Mutating a nanobody against acyl carrier protein

The binder covers a largely helical surface of an acyl carrier protein from the FCB group, where acidic side chains lie beside exposed hydrophobic ones. All structures and binding effects described here are computed, and none has been measured.

Target sequence: MTEPSQDRVRTGIRDAFRRIAPEVDLESIDPSANLREEADLDSVDALNLIVLLDENLGVEIPESDYDQITTLADMRRYLTARIPGG

Starting nanobody: EVQLVESGGGLVQPGGSLRLSCAASGRTDDIYGMGWFRQAPGKGRELVASIRWSDDSTYYPDSVEGRFTISRDNAKRMVYLQMNSLRAEDTAVYYCAALGASSDLLWIDYWGQGTQVTVSS

Residues are numbered sequentially along each chain, without an antibody numbering scheme. Every mutation is in the binder. Each step is compared with the parent sequence, meaning the best design so far, which changes only when a step improves on it.

Step 1. Binder R52 forms salt bridges with target D42 and D45, Y59 rests on target N48, V51 and L52, and L99 touches target V44 and L47. What do R52K, Y59N and L99K do together? Result: Predicted binding is about the same, and the parent sequence stays. K52 keeps the salt bridges, N59 hydrogen-bonds to target N48 but leaves V51 and L52, and K99 touches target S43 and L47. Gains and losses may cancel.

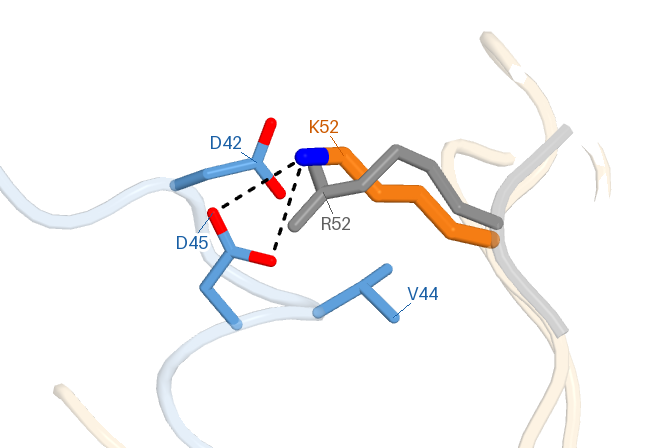
R52K beside target D42, V44 and D45, with the old side chain gray, the new one orange and target residues blue. The close-ups each come from a single predicted structure, whose polar contacts are dashed; the discussion ignores those that don't recur across predictions.

Step 2. Binder S50 hydrogen-bonds to target N48, while G33 and S103 only graze target V44 and R36, respectively. How does the design fare with G33R, S50K and S103T? Result: The predicted loss is large, and the variant has no reliable bound position. Long, charged side chains at 33 and 50 may crowd the interface, but no single mutation can be blamed.

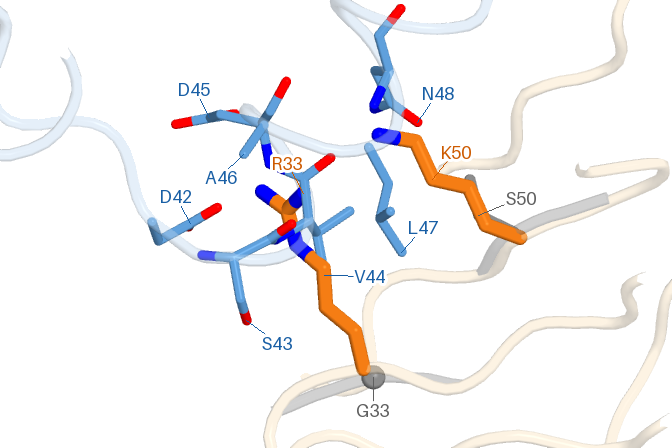
G33R and S50K overlaid on the parent's pose, near target D42 through N48.

Step 3. Binder Y59, in CDR2, lies against target N48, V51 and L52. What happens with Y59M alone? Result: The modelled interaction gets stronger, and this variant becomes the parent sequence. M59 touches the same residues. A flexible, nonpolar side chain probably fits this mostly hydrophobic patch better than a rigid aromatic ring.

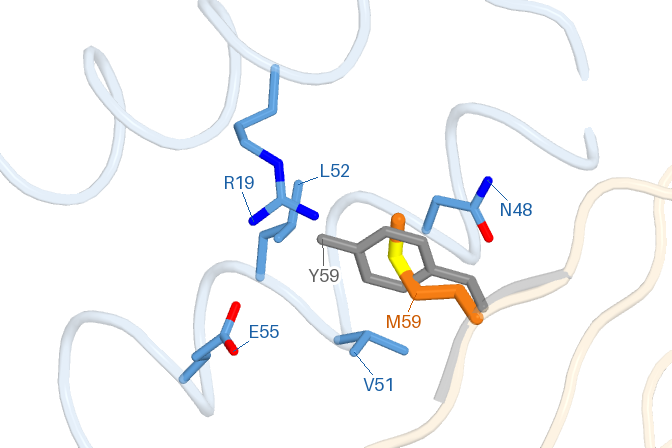
Y59M with target R19, N48, V51, L52 and E55.

Step 4. Binder Y32 touches target D42, L99 covers target S43, V44 and L47, and L106 meets target Y66. What follows from Y32E, L99S and L106D? Result: The variant is a better predicted binder, and all three mutations carry forward. E32 hydrogen-bonds to the side chain and backbone of target S43, S99 also bonds to S43, and the backbone of D106 bonds to target R36. These bonds may outweigh the lost packing and the repulsion between E32 and target D42, though the credit cannot be divided.

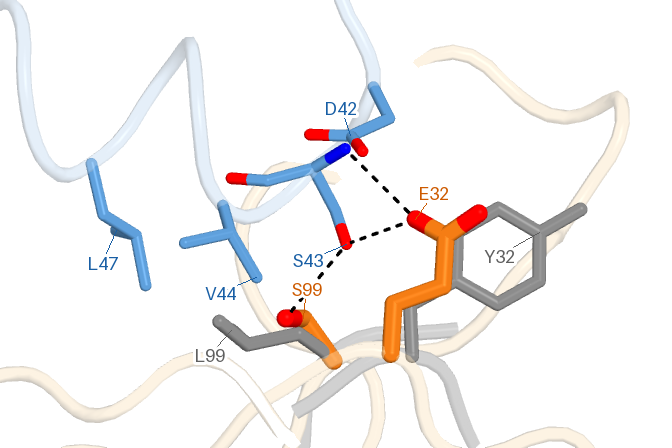
Y32E and L99S with target D42, S43, V44 and L47.

Step 5. Binder L105, in CDR3, now leans on target E37. What is the effect of L105R? Result: Predicted binding hardly changes, so leucine stays. R105 only brushes target R36 and forms no salt bridge with E37. A nearby acid does not guarantee that an added positive charge will pair with it.

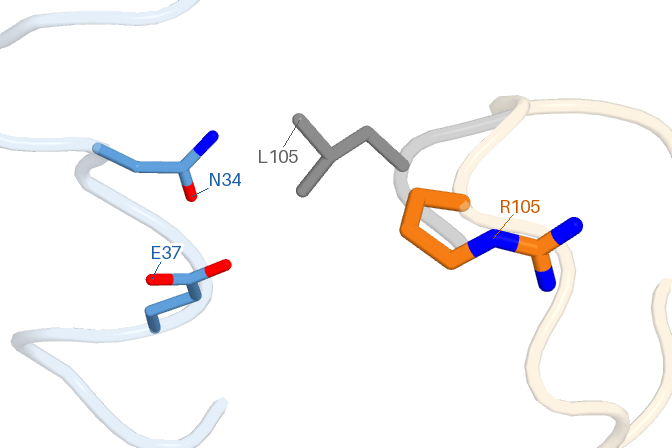
L105R near target N34 and E37.

Step 6. Binder R52 pairs with target D42 and D45 and rests on V44. What does R52K do by itself? Result: It is predicted to weaken binding and is dropped. K52 keeps the same partners, so the contacts alone do not explain the loss. Arginine's broad, flat guanidinium group may span the aspartates better than lysine's amine. The accompanying mutations may have masked this cost in step 1.

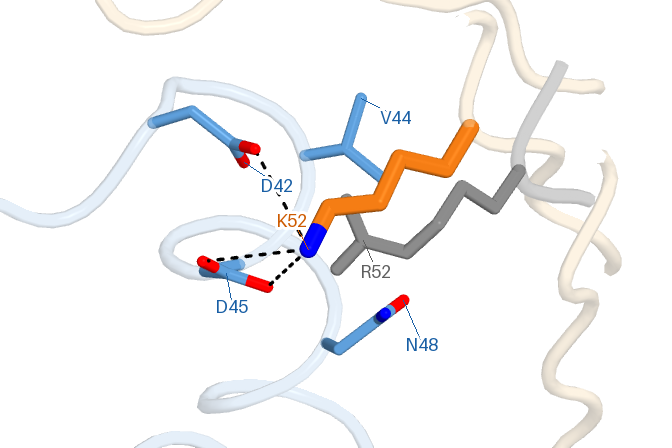
R52K with target D42, V44, D45 and N48.

Step 7. Binder S50 donates or accepts a hydrogen bond at target N48. How does S50P compare? Result: There is a predicted gain, and P50 joins the parent sequence. The bond is gone, but proline sits against target L47 and V51. In the binder's framework, L47 gains contact with target I50, P61 with V51, and E46 with E60. The compact nonpolar ring seems to complete a hydrophobic cluster.

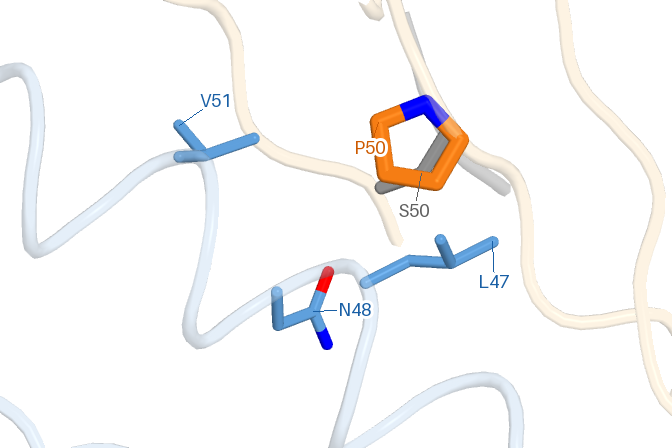
S50P beside target L47, N48 and V51.

Step 8. Binder P50 nestles against target L47 and V51. What comes of P50G? Result: The modelled interaction gets much weaker, so proline is kept. G50 makes no lasting contact, and binder L47 loses its hold on target I50 and V51. Removing the ring probably leaves a gap and loosens the surrounding packing.

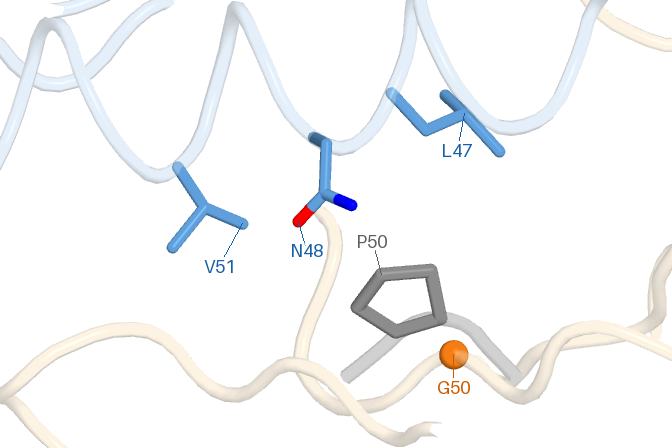
P50G beside target L47, N48 and V51.

Step 9. Binder D30, in CDR1, has no consistent contact with the target. Does D30S change anything? Result: The prediction is essentially level, and D30 remains. Serine makes no consistent contact either, which fits a position outside the interface.

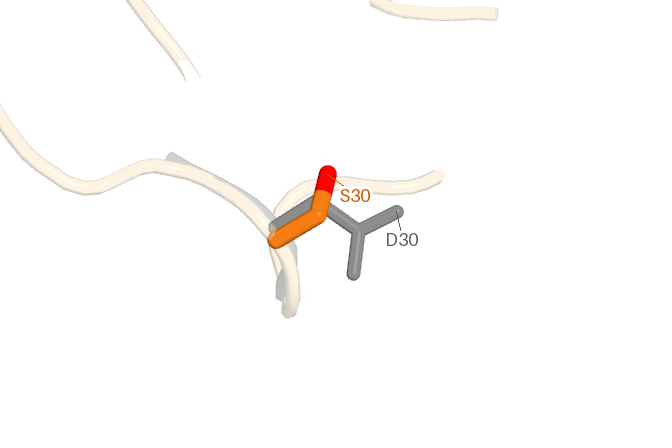
D30S, with no target residue close enough to draw.

Step 10. Binder W107 lies against target A46, I50, Y66 and I69. How does W107M fare? Result: The variant is expected to bind about as well, and the parent sequence is unchanged. M107 touches target A46, L47 and Y66, while binder L105 loses contacts with target R36 and E37. This hydrophobic site apparently accepts more than one sizeable nonpolar side chain.

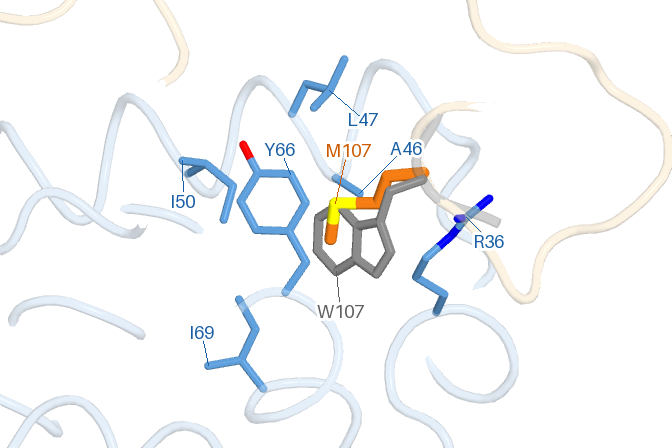
W107M among target R36, A46, L47, I50, Y66 and I69.

Step 11. Binder P50 touches target L47 and V51, R52 pairs with target D42 and D45, and the D106 backbone bonds to target R36. What do P50Q, R52P and D106E do? Result: The variant is a far poorer predicted binder, with no dependable placement on the target. Proline cannot form R52's salt bridges, and glutamine may be too long and polar for position 50, but these effects are not separated.

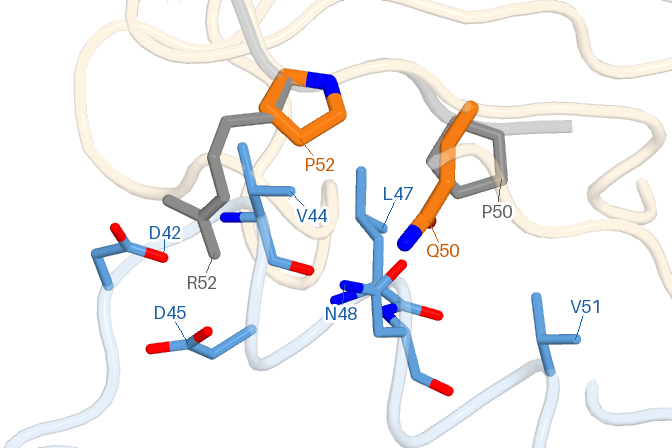
R52P and P50Q overlaid on the parent's pose, near target D42, V44, D45, L47, N48 and V51.

Step 12. Binder R52 meets both the acids D42 and D45 and the nonpolar V44 on the target. What is the outcome of R52M? Result: A large predicted loss rules it out. M52 forms no salt bridges and scarcely reaches V44. The hydrogen bonds from binder S99 to target S43 and from binder L105 to target R36 also disappear, suggesting that the charged anchor helps seat CDR3.

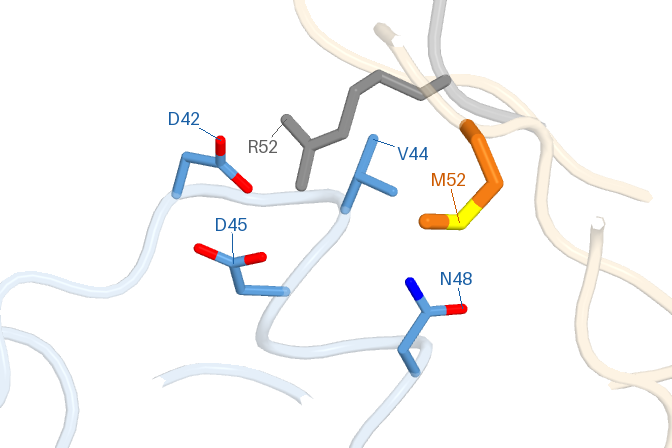
R52M with target D42, V44, D45 and N48.

Step 13. Binder L105 touches target R36 and E37, and its backbone hydrogen-bonds to R36. What does L105H do? Result: There is no clear predicted change, and leucine is retained. H105 has no persistent target contact. Together with step 5, this suggests that the contacts at 105 contribute little.

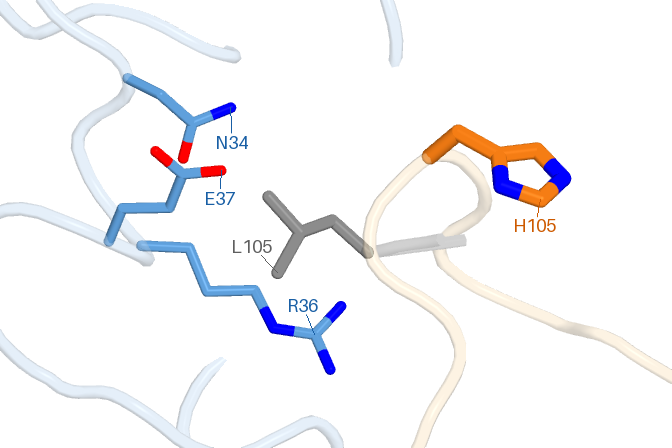
L105H near target N34, R36 and E37.

Step 14. Binder R52 pairs with target D42 and D45, while L105 and D106 both bond to target R36 through their backbones. What happens with R52M, L105S and D106N? Result: The variant is expected to be a much weaker binder and is set aside. M52 touches target D42 and V44 without salt bridges, S105 loses contact, and N106 keeps the backbone bond. Step 12 suggests that R52M is enough to account for the loss.

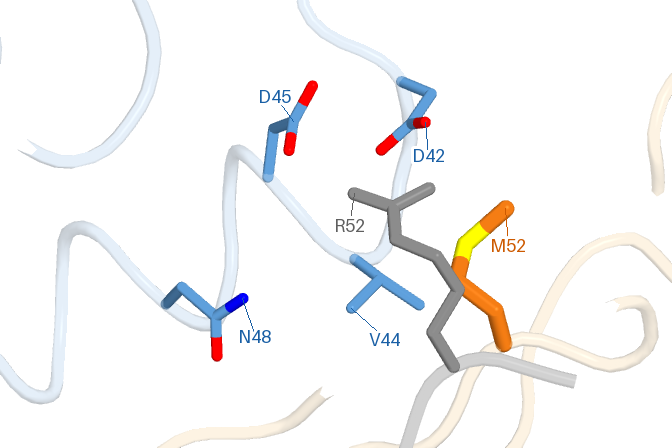
R52M with target D42, V44, D45 and N48.

Step 15. Binder I31, W53 and S103 each lack a regular contact with the target. What do I31T, W53L and S103D bring? Result: The combination is predicted to strengthen binding and becomes the parent sequence. None of the new residues makes a regular contact either, so the contacts do not explain the gain. An indirect effect on loop shape is possible.

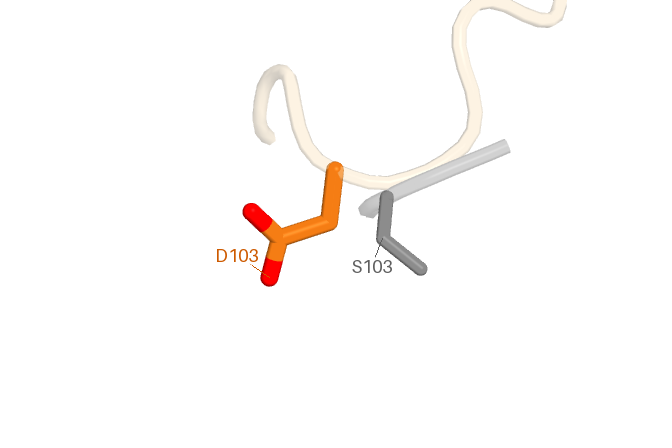
S103D, with no target residue close enough to draw.

Step 16. Binder P50 touches target L47 and V51, M59 touches target N48, V51 and L52, and L53 makes no lasting contact. How do the reversions P50S, L53W and M59Y fare? Result: The modelled interaction gets much weaker, and the parent sequence stands. S50 regains its bond to target N48, but neither it nor Y59 covers V51, and binder L47 leaves target I50. Poorer hydrophobic packing is a likely cause, in line with steps 3 and 7, though W53 may contribute.

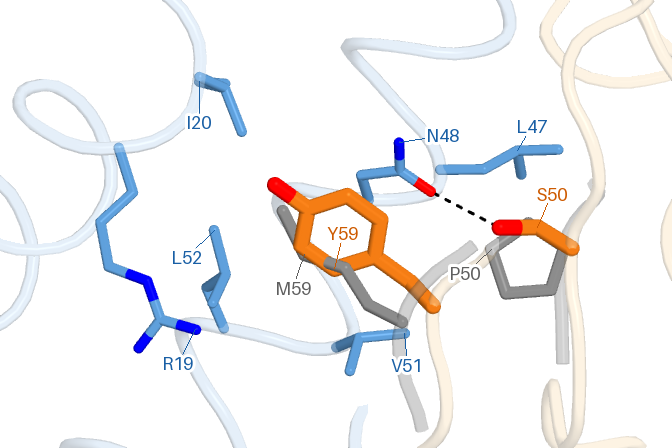
M59Y and P50S with target R19, I20, L47, N48, V51 and L52.

Step 17. In the current parent sequence, R52 still pairs with target D42 and D45 and touches V44. What does R52K do in this setting? Result: It gives a poorer predicted binder, so arginine stays. As in step 6, lysine keeps the same contacts. The repeated loss suggests that the shape of the charged group matters as well as its charge.

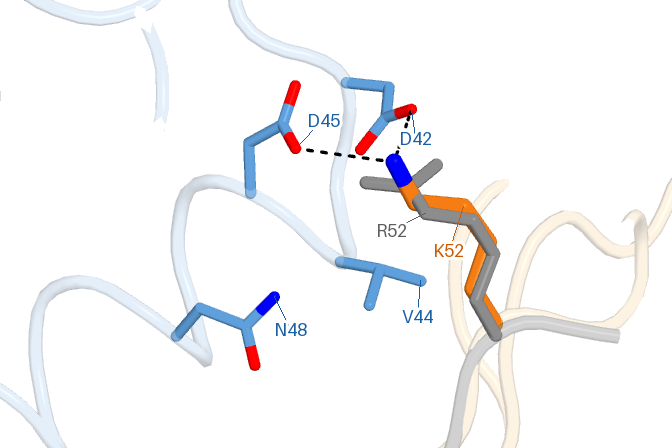
R52K with target D42, V44, D45 and N48.

Step 18. Binder E32 hydrogen-bonds to target S43 and sits near the like-charged D42, P50 touches target L47 and V51, and S102 has no regular contact. What follows from E32Q, P50K and S102W? Result: The predicted loss is large, and no credible bound arrangement emerges. Lysine at 50 also features in step 2 and may suit this nonpolar spot poorly, but it is never tested alone.

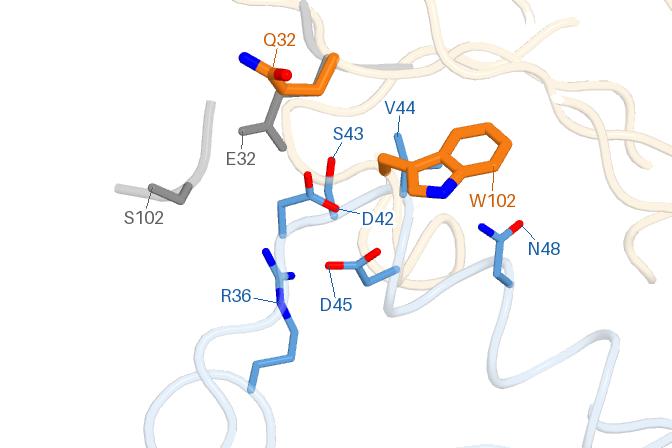
E32Q and S102W overlaid on the parent's pose, near target R36, D42, S43, V44, D45 and N48.

The best design overall comes from step 15. It carries I31T, Y32E, S50P, W53L, Y59M, L99S, S103D and L106D. It is a far better predicted binder than the starting nanobody, and its interface is modelled with confidence.

Final sequence: EVQLVESGGGLVQPGGSLRLSCAASGRTDDTEGMGWFRQAPGKGRELVAPIRLSDDSTMYPDSVEGRFTISRDNAKRMVYLQMNSLRAEDTAVYYCAASGASDDLDWIDYWGQGTQVTVSS

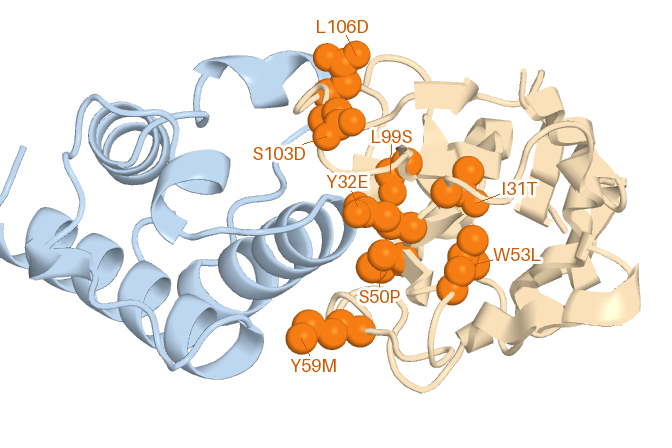
The whole final complex, with the target pale blue, the binder pale orange and side chains that differ from the start as orange spheres.

For this target, the predictions favor a charged anchor beside close hydrophobic packing. The anchor is binder R52, paired with target D42 and D45. The packing comes from a compact proline at 50, a flexible methionine at 59 and framework L47, which together cover target L47, I50, V51 and L52. Position 107 accepts tryptophan or methionine against target A46 and Y66.

Hydrogen bonds from binder E32 and S99 to target S43, and from the D106 backbone to target R36, are favored as a set. T31, L53 and D103 are likewise supported only as a group, while positions 30 and 105 tolerate the substitutions tried.

The predictions argue against replacing R52, even with lysine, and against emptying position 50 or trading its packing for serine's hydrogen bond. Long polar side chains at 50 also look risky, although that evidence comes only from combined mutations.